Our target was a DUF2653 domain-containing protein from Sporosarcina, possibly just one domain of it. The site spanned helices and neighbouring loops, with a mix of hydrophobic, polar and acidic side chains.

Here is the target sequence: MEPLIISEQDIINSICLFMSHEKEIEPDEVEVELIYDDEAEMAFTAETCIQSETELIPTSKMIAALRLWIDLYTDLDGISAGIQLHFNENDGIYATVR

We began with this 80-residue helical minibinder: QSEEERQAEELRQLRSKVLSVLIDFVFAVRERYRSGEFNREDEIREMDRMFRAAGLSERSYRFLREVGQRYIDKVERRLQ

Co-folded model of the target and the binder:
Amino acid sequence: MEPLIISEQDIINSICLFMSHEKEIEPDEVEVELIYDDEAEMAFTAETCIQSETELIPTSKMIAALRLWIDLYTDLDGISAGIQLHFNENDGIYATVR
Amino acid sequence: QSEEERQAEELRQLRSKVLSVLIDFVFAVRERYRSGEFNREDEIREMDRMFRAAGLSERSYRFLREVGQRYIDKVERRLQ
């Protein structure tokens, strides 16, 4: 019953892939920074930079990108999976999947 | 630039294209599922068409087909 772990780099990769489809560009054109701020209304967000234009990615879109990643790389069902974001100083931002 | 650097760059670009093709297929399947147009045999046929049209190596095509088939099976299980 161990949860699947999605690393910070894989969260970044999932957002790159998701945004590349949404914007109809190549994945390597998307730069991503994950943001944790426990004083904010959304503790987990991301910022993308595409052709020097930045966009704030809400938690809900980060989760949508992770559901895509789960469907692509695991035997789990990305739509039904329980996804939870976490932060600690050693691992940074990561996700658990049930 | 060295040949090793060229090969590494070519592999990165190829991997990105492989993933892009797969993601396009996954989103297309989701749209057909949402609209009630999902059919396992039709999805397999469309998968093969899209993956062949991508012009990738046979190894990359076999990889894409394994992942795509697994995804089609996941979607079919949702309908049951």
């Amino acid at each position: 019953m161990e949860p699947l772990i999605i690393s910070e780099q894989d969260i970044i990769n999932s957002i790159c892939l998701f945004m590349s489809h949404e914007k109809e560009i190549e994945p390597d054109e998307v730069e991503v920074e994950l943001i944790y701020d426990d004083e904010a209304e959304m503790a987990f967000t991301a910022e993308t930079c595409i052709q020097s234009e930045t966009e704030l990615i809400p938690t809900s879109k980060m989760i949508a990108a992770l559901r895509l990643w789960i469907d692509l790389y695991t035997d789990l069902d990305g739509i039904s999976a329980g996804i939870q974001l976490h932060f600690n100083e050693n691992d940074g931002i990561y996700a658990t999947v049930r | 630039q060295s040949e090793e650097e060229r090969q590494a760059e070519e592999l990165r670009q190829l991997r990105s294209k492989v993933l892009s093709v797969l993601i396009d297929f996954v989103f297309a399947v989701r749209e057909r599922y949402r609209s009630g147009e999902f059919n396992r045999e039709d999805e397999i046929r469309e998968m093969d068409r899209m993956f062949r049209a991508a012009g990738l190596s046979e190894r990359s095509y076999r990889f894409l087909r394994e992942v795509g088939q697994r995804y089609i099976d996941k979607v079919e299980r949702r309908l049951q």

The structures were computed, and every effect I describe came from a model's assessment of the interface, with nothing measured. The starting binder could not be placed reliably on the target.

## Arg78Leu

When Arg78Leu was introduced, the predicted complex was weaker. This traded a positive charge in the binder's fourth helix for a hydrophobic side chain. Neither version had a dependable pose, so no contact could explain the drop.

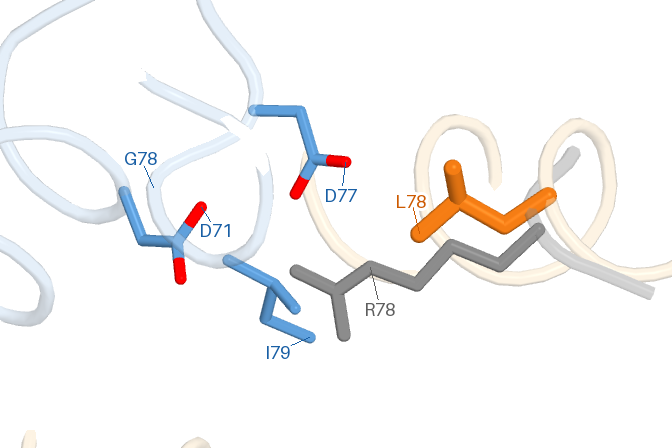
Arg78Leu near target Asp71, Asp77 and Ile79, with the old side chain gray, the new one orange and target residues blue. The close-ups each come from a single predicted structure, whose polar contacts are dashed; the discussion ignores those that don't recur across predictions.

## Phe27Tyr

For Phe27Tyr, the computed verdict was inconsequential. This replacement in the binder's second helix kept the aromatic ring and added a hydroxyl, and the placement stayed uncertain.

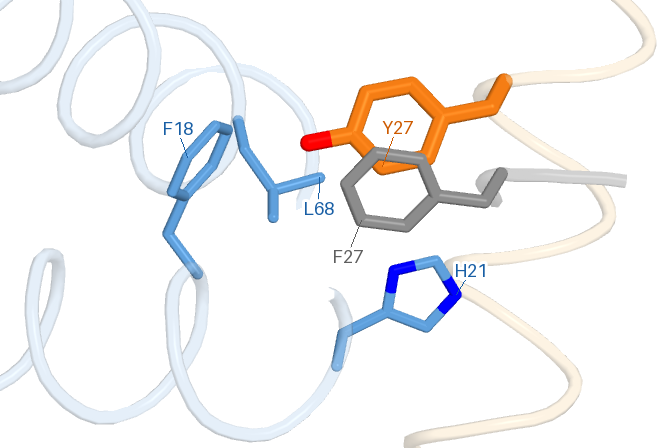
Phe27Tyr near target Phe18, His21 and Leu68.

## Phe27Leu

The binder with Phe27Leu was predicted to underperform the best design so far, still our starting sequence. Leucine kept the hydrophobic character but gave up the ring. Without a settled pose, I could not tie that to any interaction.

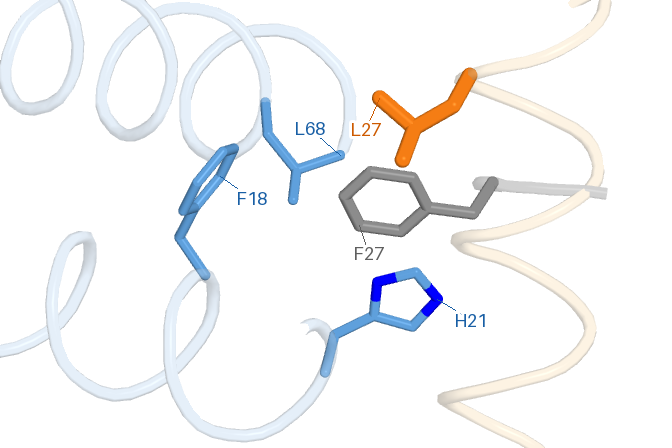
Phe27Leu beside target Phe18, His21 and Leu68.

## Arg78Asn

Arg78Asn gave a worse binder in the model, again with no reliable placement. Asparagine is polar but short and neutral, so polarity alone apparently could not stand in for arginine.

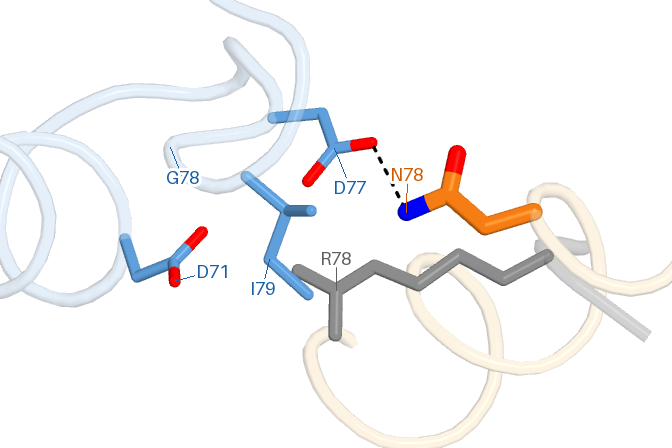
Arg78Asn near target Asp71, Asp77 and Ile79.

## Arg78Lys

With Arg78Lys, the modelled complex was weaker. Lysine preserved the positive charge, hinting that arginine's reach or its broad guanidinium group mattered too, though there were no trustworthy contacts to check.

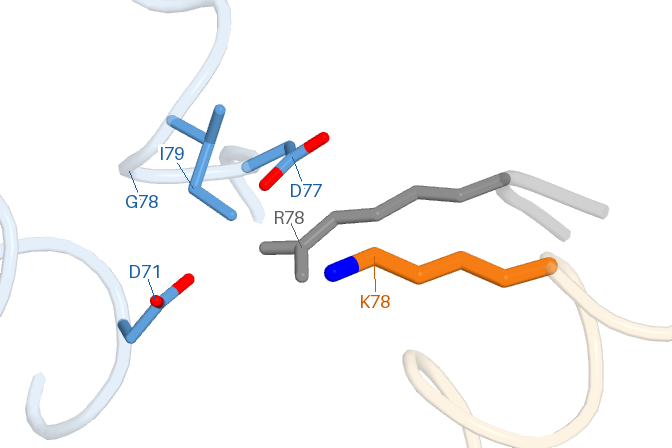
Arg78Lys near target Asp71, Asp77 and Ile79.

## Val26Trp

Val26Trp was judged inconsequential for predicted binding. Yet this variant did take up a defined pose. The large indole, on the binder's second helix, lay against target Arg67, Leu68 and Asp71 and hydrogen-bonded to that aspartate. Those contacts brought no clear overall gain, and valine stayed.

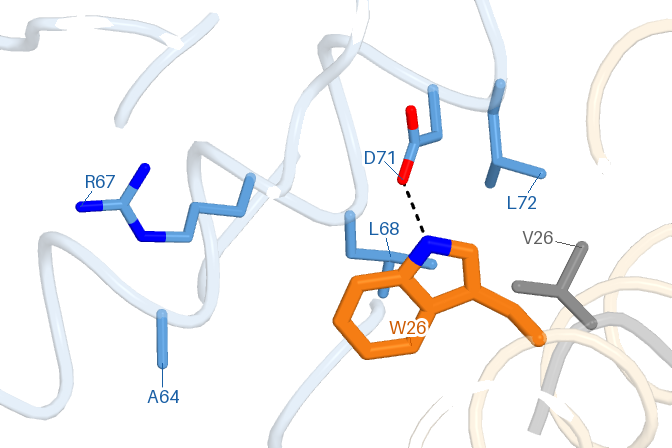
Val26Trp with target Arg67, Leu68, Asp71 and Leu72.

## Arg78Tyr

The Arg78Tyr binder fell short of the starting design in the prediction, and its position remained unresolved. An aromatic side chain had now joined the hydrophobic, polar and charged alternatives that fared worse than arginine here.

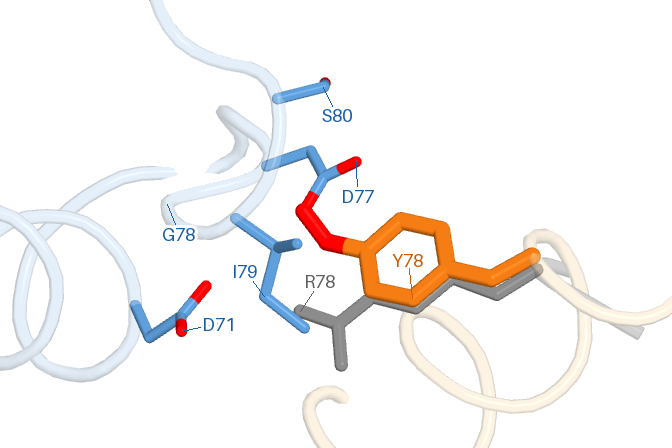
Arg78Tyr near target Asp71, Asp77, Ile79 and Ser80.

## Gln7Leu

Gln7Leu made a better predicted binder and became the best design so far. The complex now had a defined pose, although Leu7, in the binder's first helix, made no lasting contact with the target. Leucine favors helices and may have steadied the binder itself, but the contacts did not explain the gain.

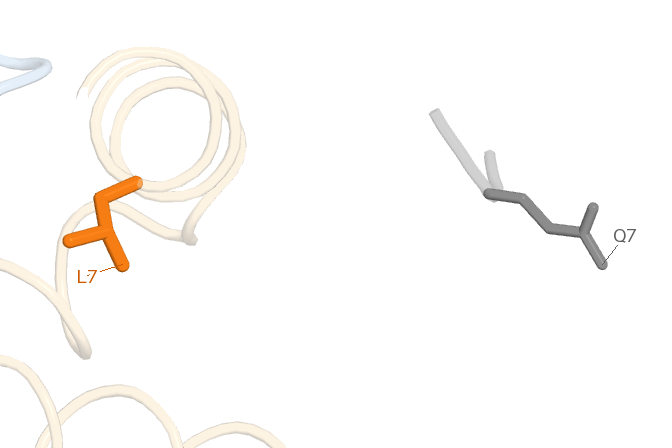
Gln7Leu, with the old binder laid onto the new pose and no target residue close enough to draw.

## Arg70Asp

When Arg70Asp was added to that design, the predicted complex became far weaker. Arg70, on the binder's fourth helix, had formed a salt bridge with target Asp75. With aspartate there, the pose was no longer reliable. The likely reason was that an attraction had turned into a repulsion beside an acidic loop.

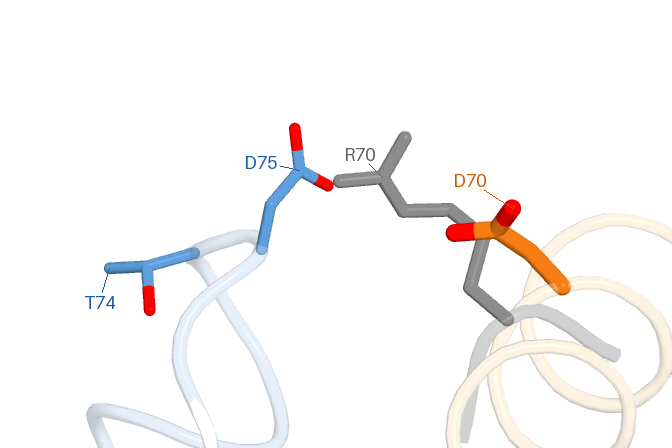
Arg70Asp near target Thr74 and Asp75.

## Phe27Lys

The computed verdict on Phe27Lys was strongly detrimental. In the best design so far, binder Phe27 rested against target Phe18, His21 and Leu68, and with lysine the model lost its clear placement. That largely hydrophobic patch probably offered little compensation for burying a charge.

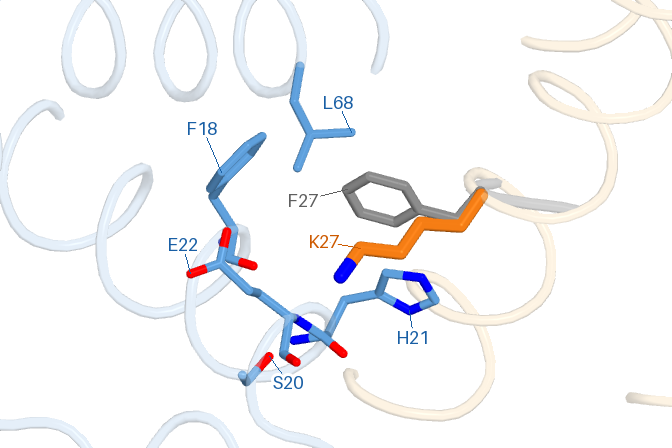
Phe27Lys, with the variant laid onto the earlier design's pose, near target Phe18, His21 and Leu68.

## Phe27Leu with Leu7 present

The binder with Phe27Leu was now predicted to roughly match the best design so far. Leucine only grazed target His21 and Leu68 and no longer reached Phe18. Meanwhile, binder Ile23 picked up target Leu68 and Leu72, and binder Ser16 shifted its hydrogen bonding from target Asp28 toward Glu26.

That rearrangement may have made up for the smaller side chain. The same replacement had hurt the starting sequence, so its effect depended on the background. Phe27 stayed.

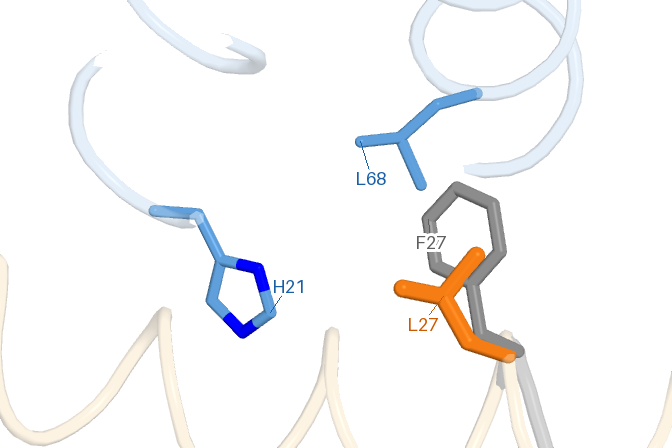
Phe27Leu, with the old binder laid onto the new pose, near target His21 and Leu68.

## Glu3Ile

Glu3Ile produced a better binder in the model and was carried forward alongside Leu7. Neither residue at this position in the first helix touched the target consistently. Elsewhere, binder Val26 lost target Leu72, and binder Lys74 lost its packing on target Asp71 and a hydrogen bond to the Ile70 backbone.

So the contacts did not account for the improvement. Removing a negative charge might have helped against an acidic target, but that was only a guess.

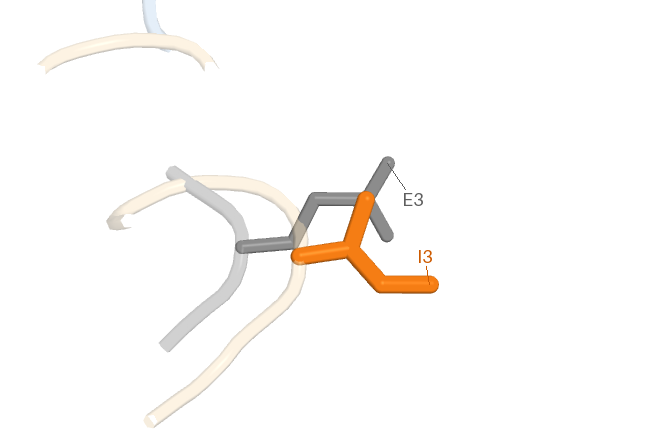
Glu3Ile, with no target residue close enough to draw.

## Lys74Leu

Once Lys74Leu was introduced, the modelled complex was far weaker. Binder Lys74, on the fourth helix, had hydrogen-bonded to the backbone of target Asp71, Thr74 and Leu76 while lying against Asp75 and Leu76. The variant had no dependable pose.

A lysine's ammonium group can donate to several carbonyl oxygens at once, which suits the spot where a target helix turns into a loop. Leucine's side chain could donate to none.

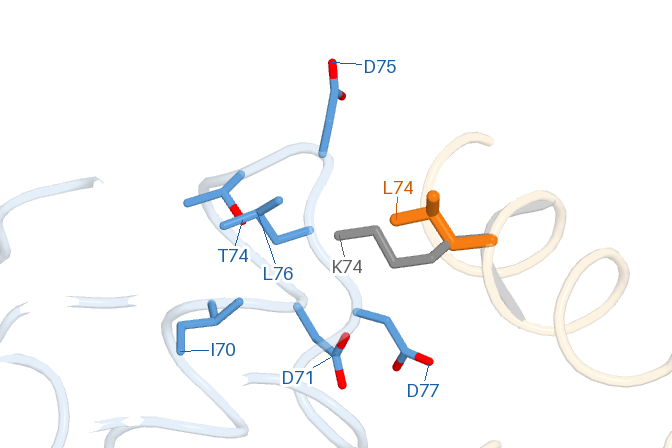
Lys74Leu, with the variant laid onto the earlier design's pose, near target Asp71, Thr74, Asp75 and Leu76.

## Lys74Val

Lys74Val was also judged strongly detrimental to predicted binding, and its placement became uncertain. Valine is shorter than leucine and equally unable to supply those hydrogen bonds. Together, the two variants suggested that this position needed lysine's charged tip.

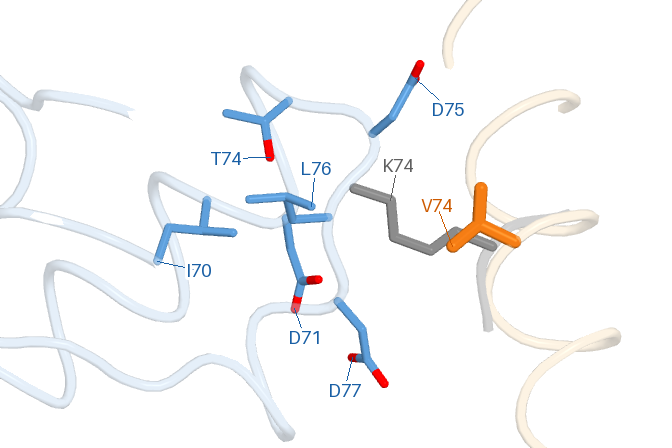
Lys74Val, with the variant laid onto the earlier design's pose, near target Asp71, Thr74, Asp75 and Leu76.

## Ser16Arg

The binder with Ser16Arg was expected to underperform the best design so far. Serine, on the second helix, had nestled against target Glu26 and Asp28, hydrogen-bonding to both the backbone and side chain of Asp28. Arginine instead lay along target Ile25, Glu26 and Pro27 and formed a salt bridge with Glu26.

Binder Ile23 and Arg30 gained packing, but two salt bridges disappeared: binder Arg12 with target Asp10, and binder Arg78 with target Asp71. The longer side chain seemed to shift the binder, costing more than its new bridge was worth.

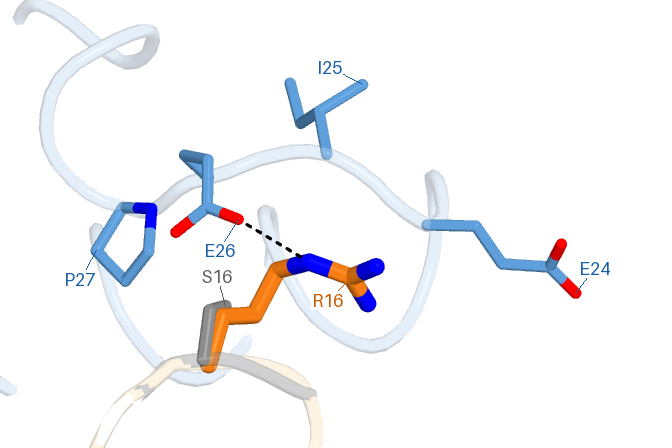
Ser16Arg, with the old binder laid onto the new pose, near target Ile25, Glu26 and Pro27.

## Glu4Gln

Glu4Gln gave a far better predicted binder and joined Ile3 and Leu7 in the best design so far. Glu4, in the first helix, had sat against target Asp75, putting two negative charges together. Glutamine hydrogen-bonded to the backbone of target Leu72 and Tyr73 and packed along Tyr73, Thr74 and Asp75.

Binder Lys74 also shifted its packing from target Asp75 and Leu76 to Asp71, and binder Leu22 left target Leu72. The gain probably came from removing a repulsion and adding a hydrogen-bond donor, with almost no change in size.

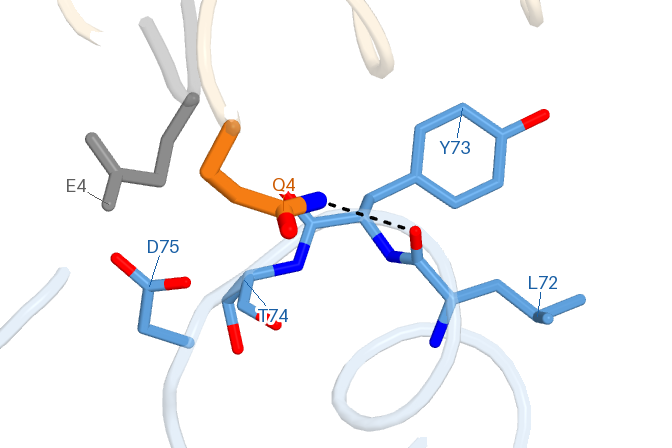
Glu4Gln with target Leu72, Tyr73, Thr74 and Asp75.

## Leu19Ile

With Leu19Ile, the computed complex was far weaker. Leu19, on the binder's second helix, had packed against target Leu17 and Pro27, whereas isoleucine only brushed those two and Tyr73. Some packing appeared elsewhere, but binder Ser16 lost both hydrogen bonds to target Asp28, and binder Gln4 lost its bond to the Leu72 backbone.

These side chains are isomers, so shape was the likely issue. Branching closer to the backbone may have spoiled the fit and disturbed the polar contacts.

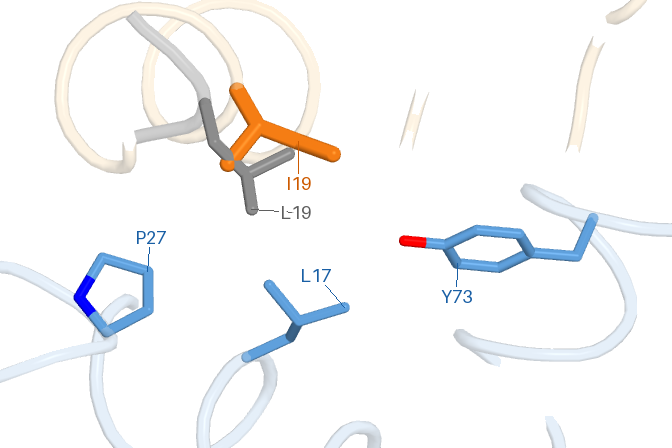
Leu19Ile with target Leu17, Pro27 and Tyr73.

## Gln4Tyr

For Gln4Tyr, the predicted verdict was strongly detrimental. Tyrosine still lay against target Thr74 and Asp75, but glutamine's backbone hydrogen bonds and its packing on Tyr73 were gone. Binder Arg70 also lost its salt bridge to target Asp75, and binder Lys17 left target Glu26. Being uncharged was apparently not enough here; the amide's size and bonding geometry seemed to matter as well.

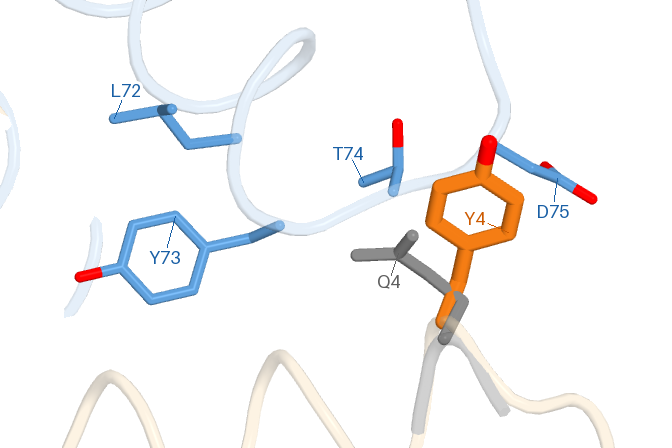
Gln4Tyr with target Leu72, Tyr73, Thr74 and Asp75.

## Arg78Lys with Ile3, Gln4 and Leu7 present

The binder with Arg78Lys was predicted to trail the best design so far, and this time we had contacts to examine. Arginine had bridged both target Asp71 and Asp77 and packed on Asp77 and Ile79. Lysine kept only the interactions with Asp77, and binder Lys74 lost its packing on target Asp71. New packing by binder Ser16, Leu22 and Ile23 did not make up the difference.

Arginine's forked head could plausibly span two carboxylates where lysine reached one, consistent with every replacement at this position faring worse.

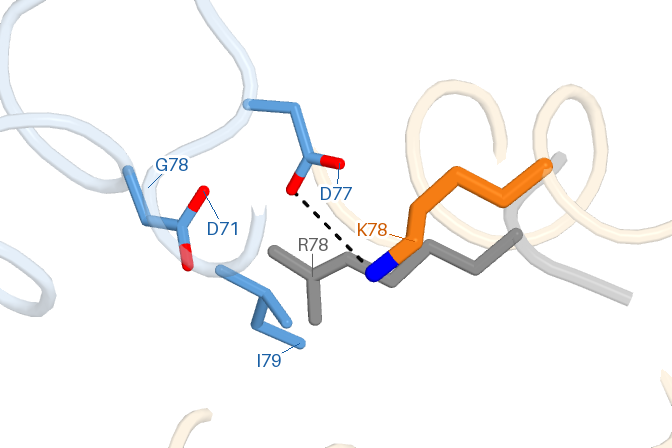
Arg78Lys with target Asp71, Asp77 and Ile79.

## What the target wanted

The best design overall carried Glu3Ile, Glu4Gln and Gln7Leu. It had a confidently modelled interface and far better predicted binding than the start.

Here is its sequence: QSIQERLAEELRQLRSKVLSVLIDFVFAVRERYRSGEFNREDEIREMDRMFRAAGLSERSYRFLREVGQRYIDKVERRLQ

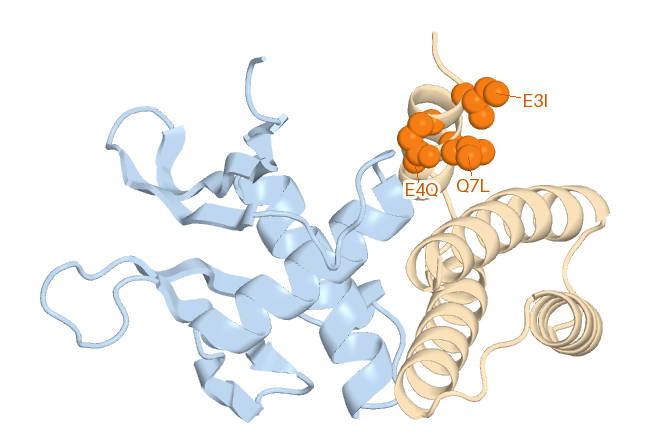
The whole final complex, with the target pale blue, the binder pale orange and side chains that differ from the start as orange spheres.

Along the target's acidic stretch, the predictions favored positive binder residues: Arg70 for Asp75, Lys74 for Asp71 and nearby backbone carbonyls, and Arg78 for Asp71 and Asp77. At binder position 4, they favored a neutral amide that could bond to the target backbone.

On the binder's second helix, they favored Leu19 against target Leu17 and Pro27, a hydrophobic residue at 27 facing target Phe18, His21 and Leu68, and a small serine at 16 for target Asp28. Binder Ala8, Leu11 and Arg12 also covered target Tyr73, though none was varied. Ile3 and Leu7 helped without steady contact, for reasons that remained unclear.

The predictions argued against acidic residues near target Asp75 and, on the binder, against hydrophobic replacements for Lys74, lysine at 27 or 78, isoleucine at 19, and bulky side chains at 4 or 16.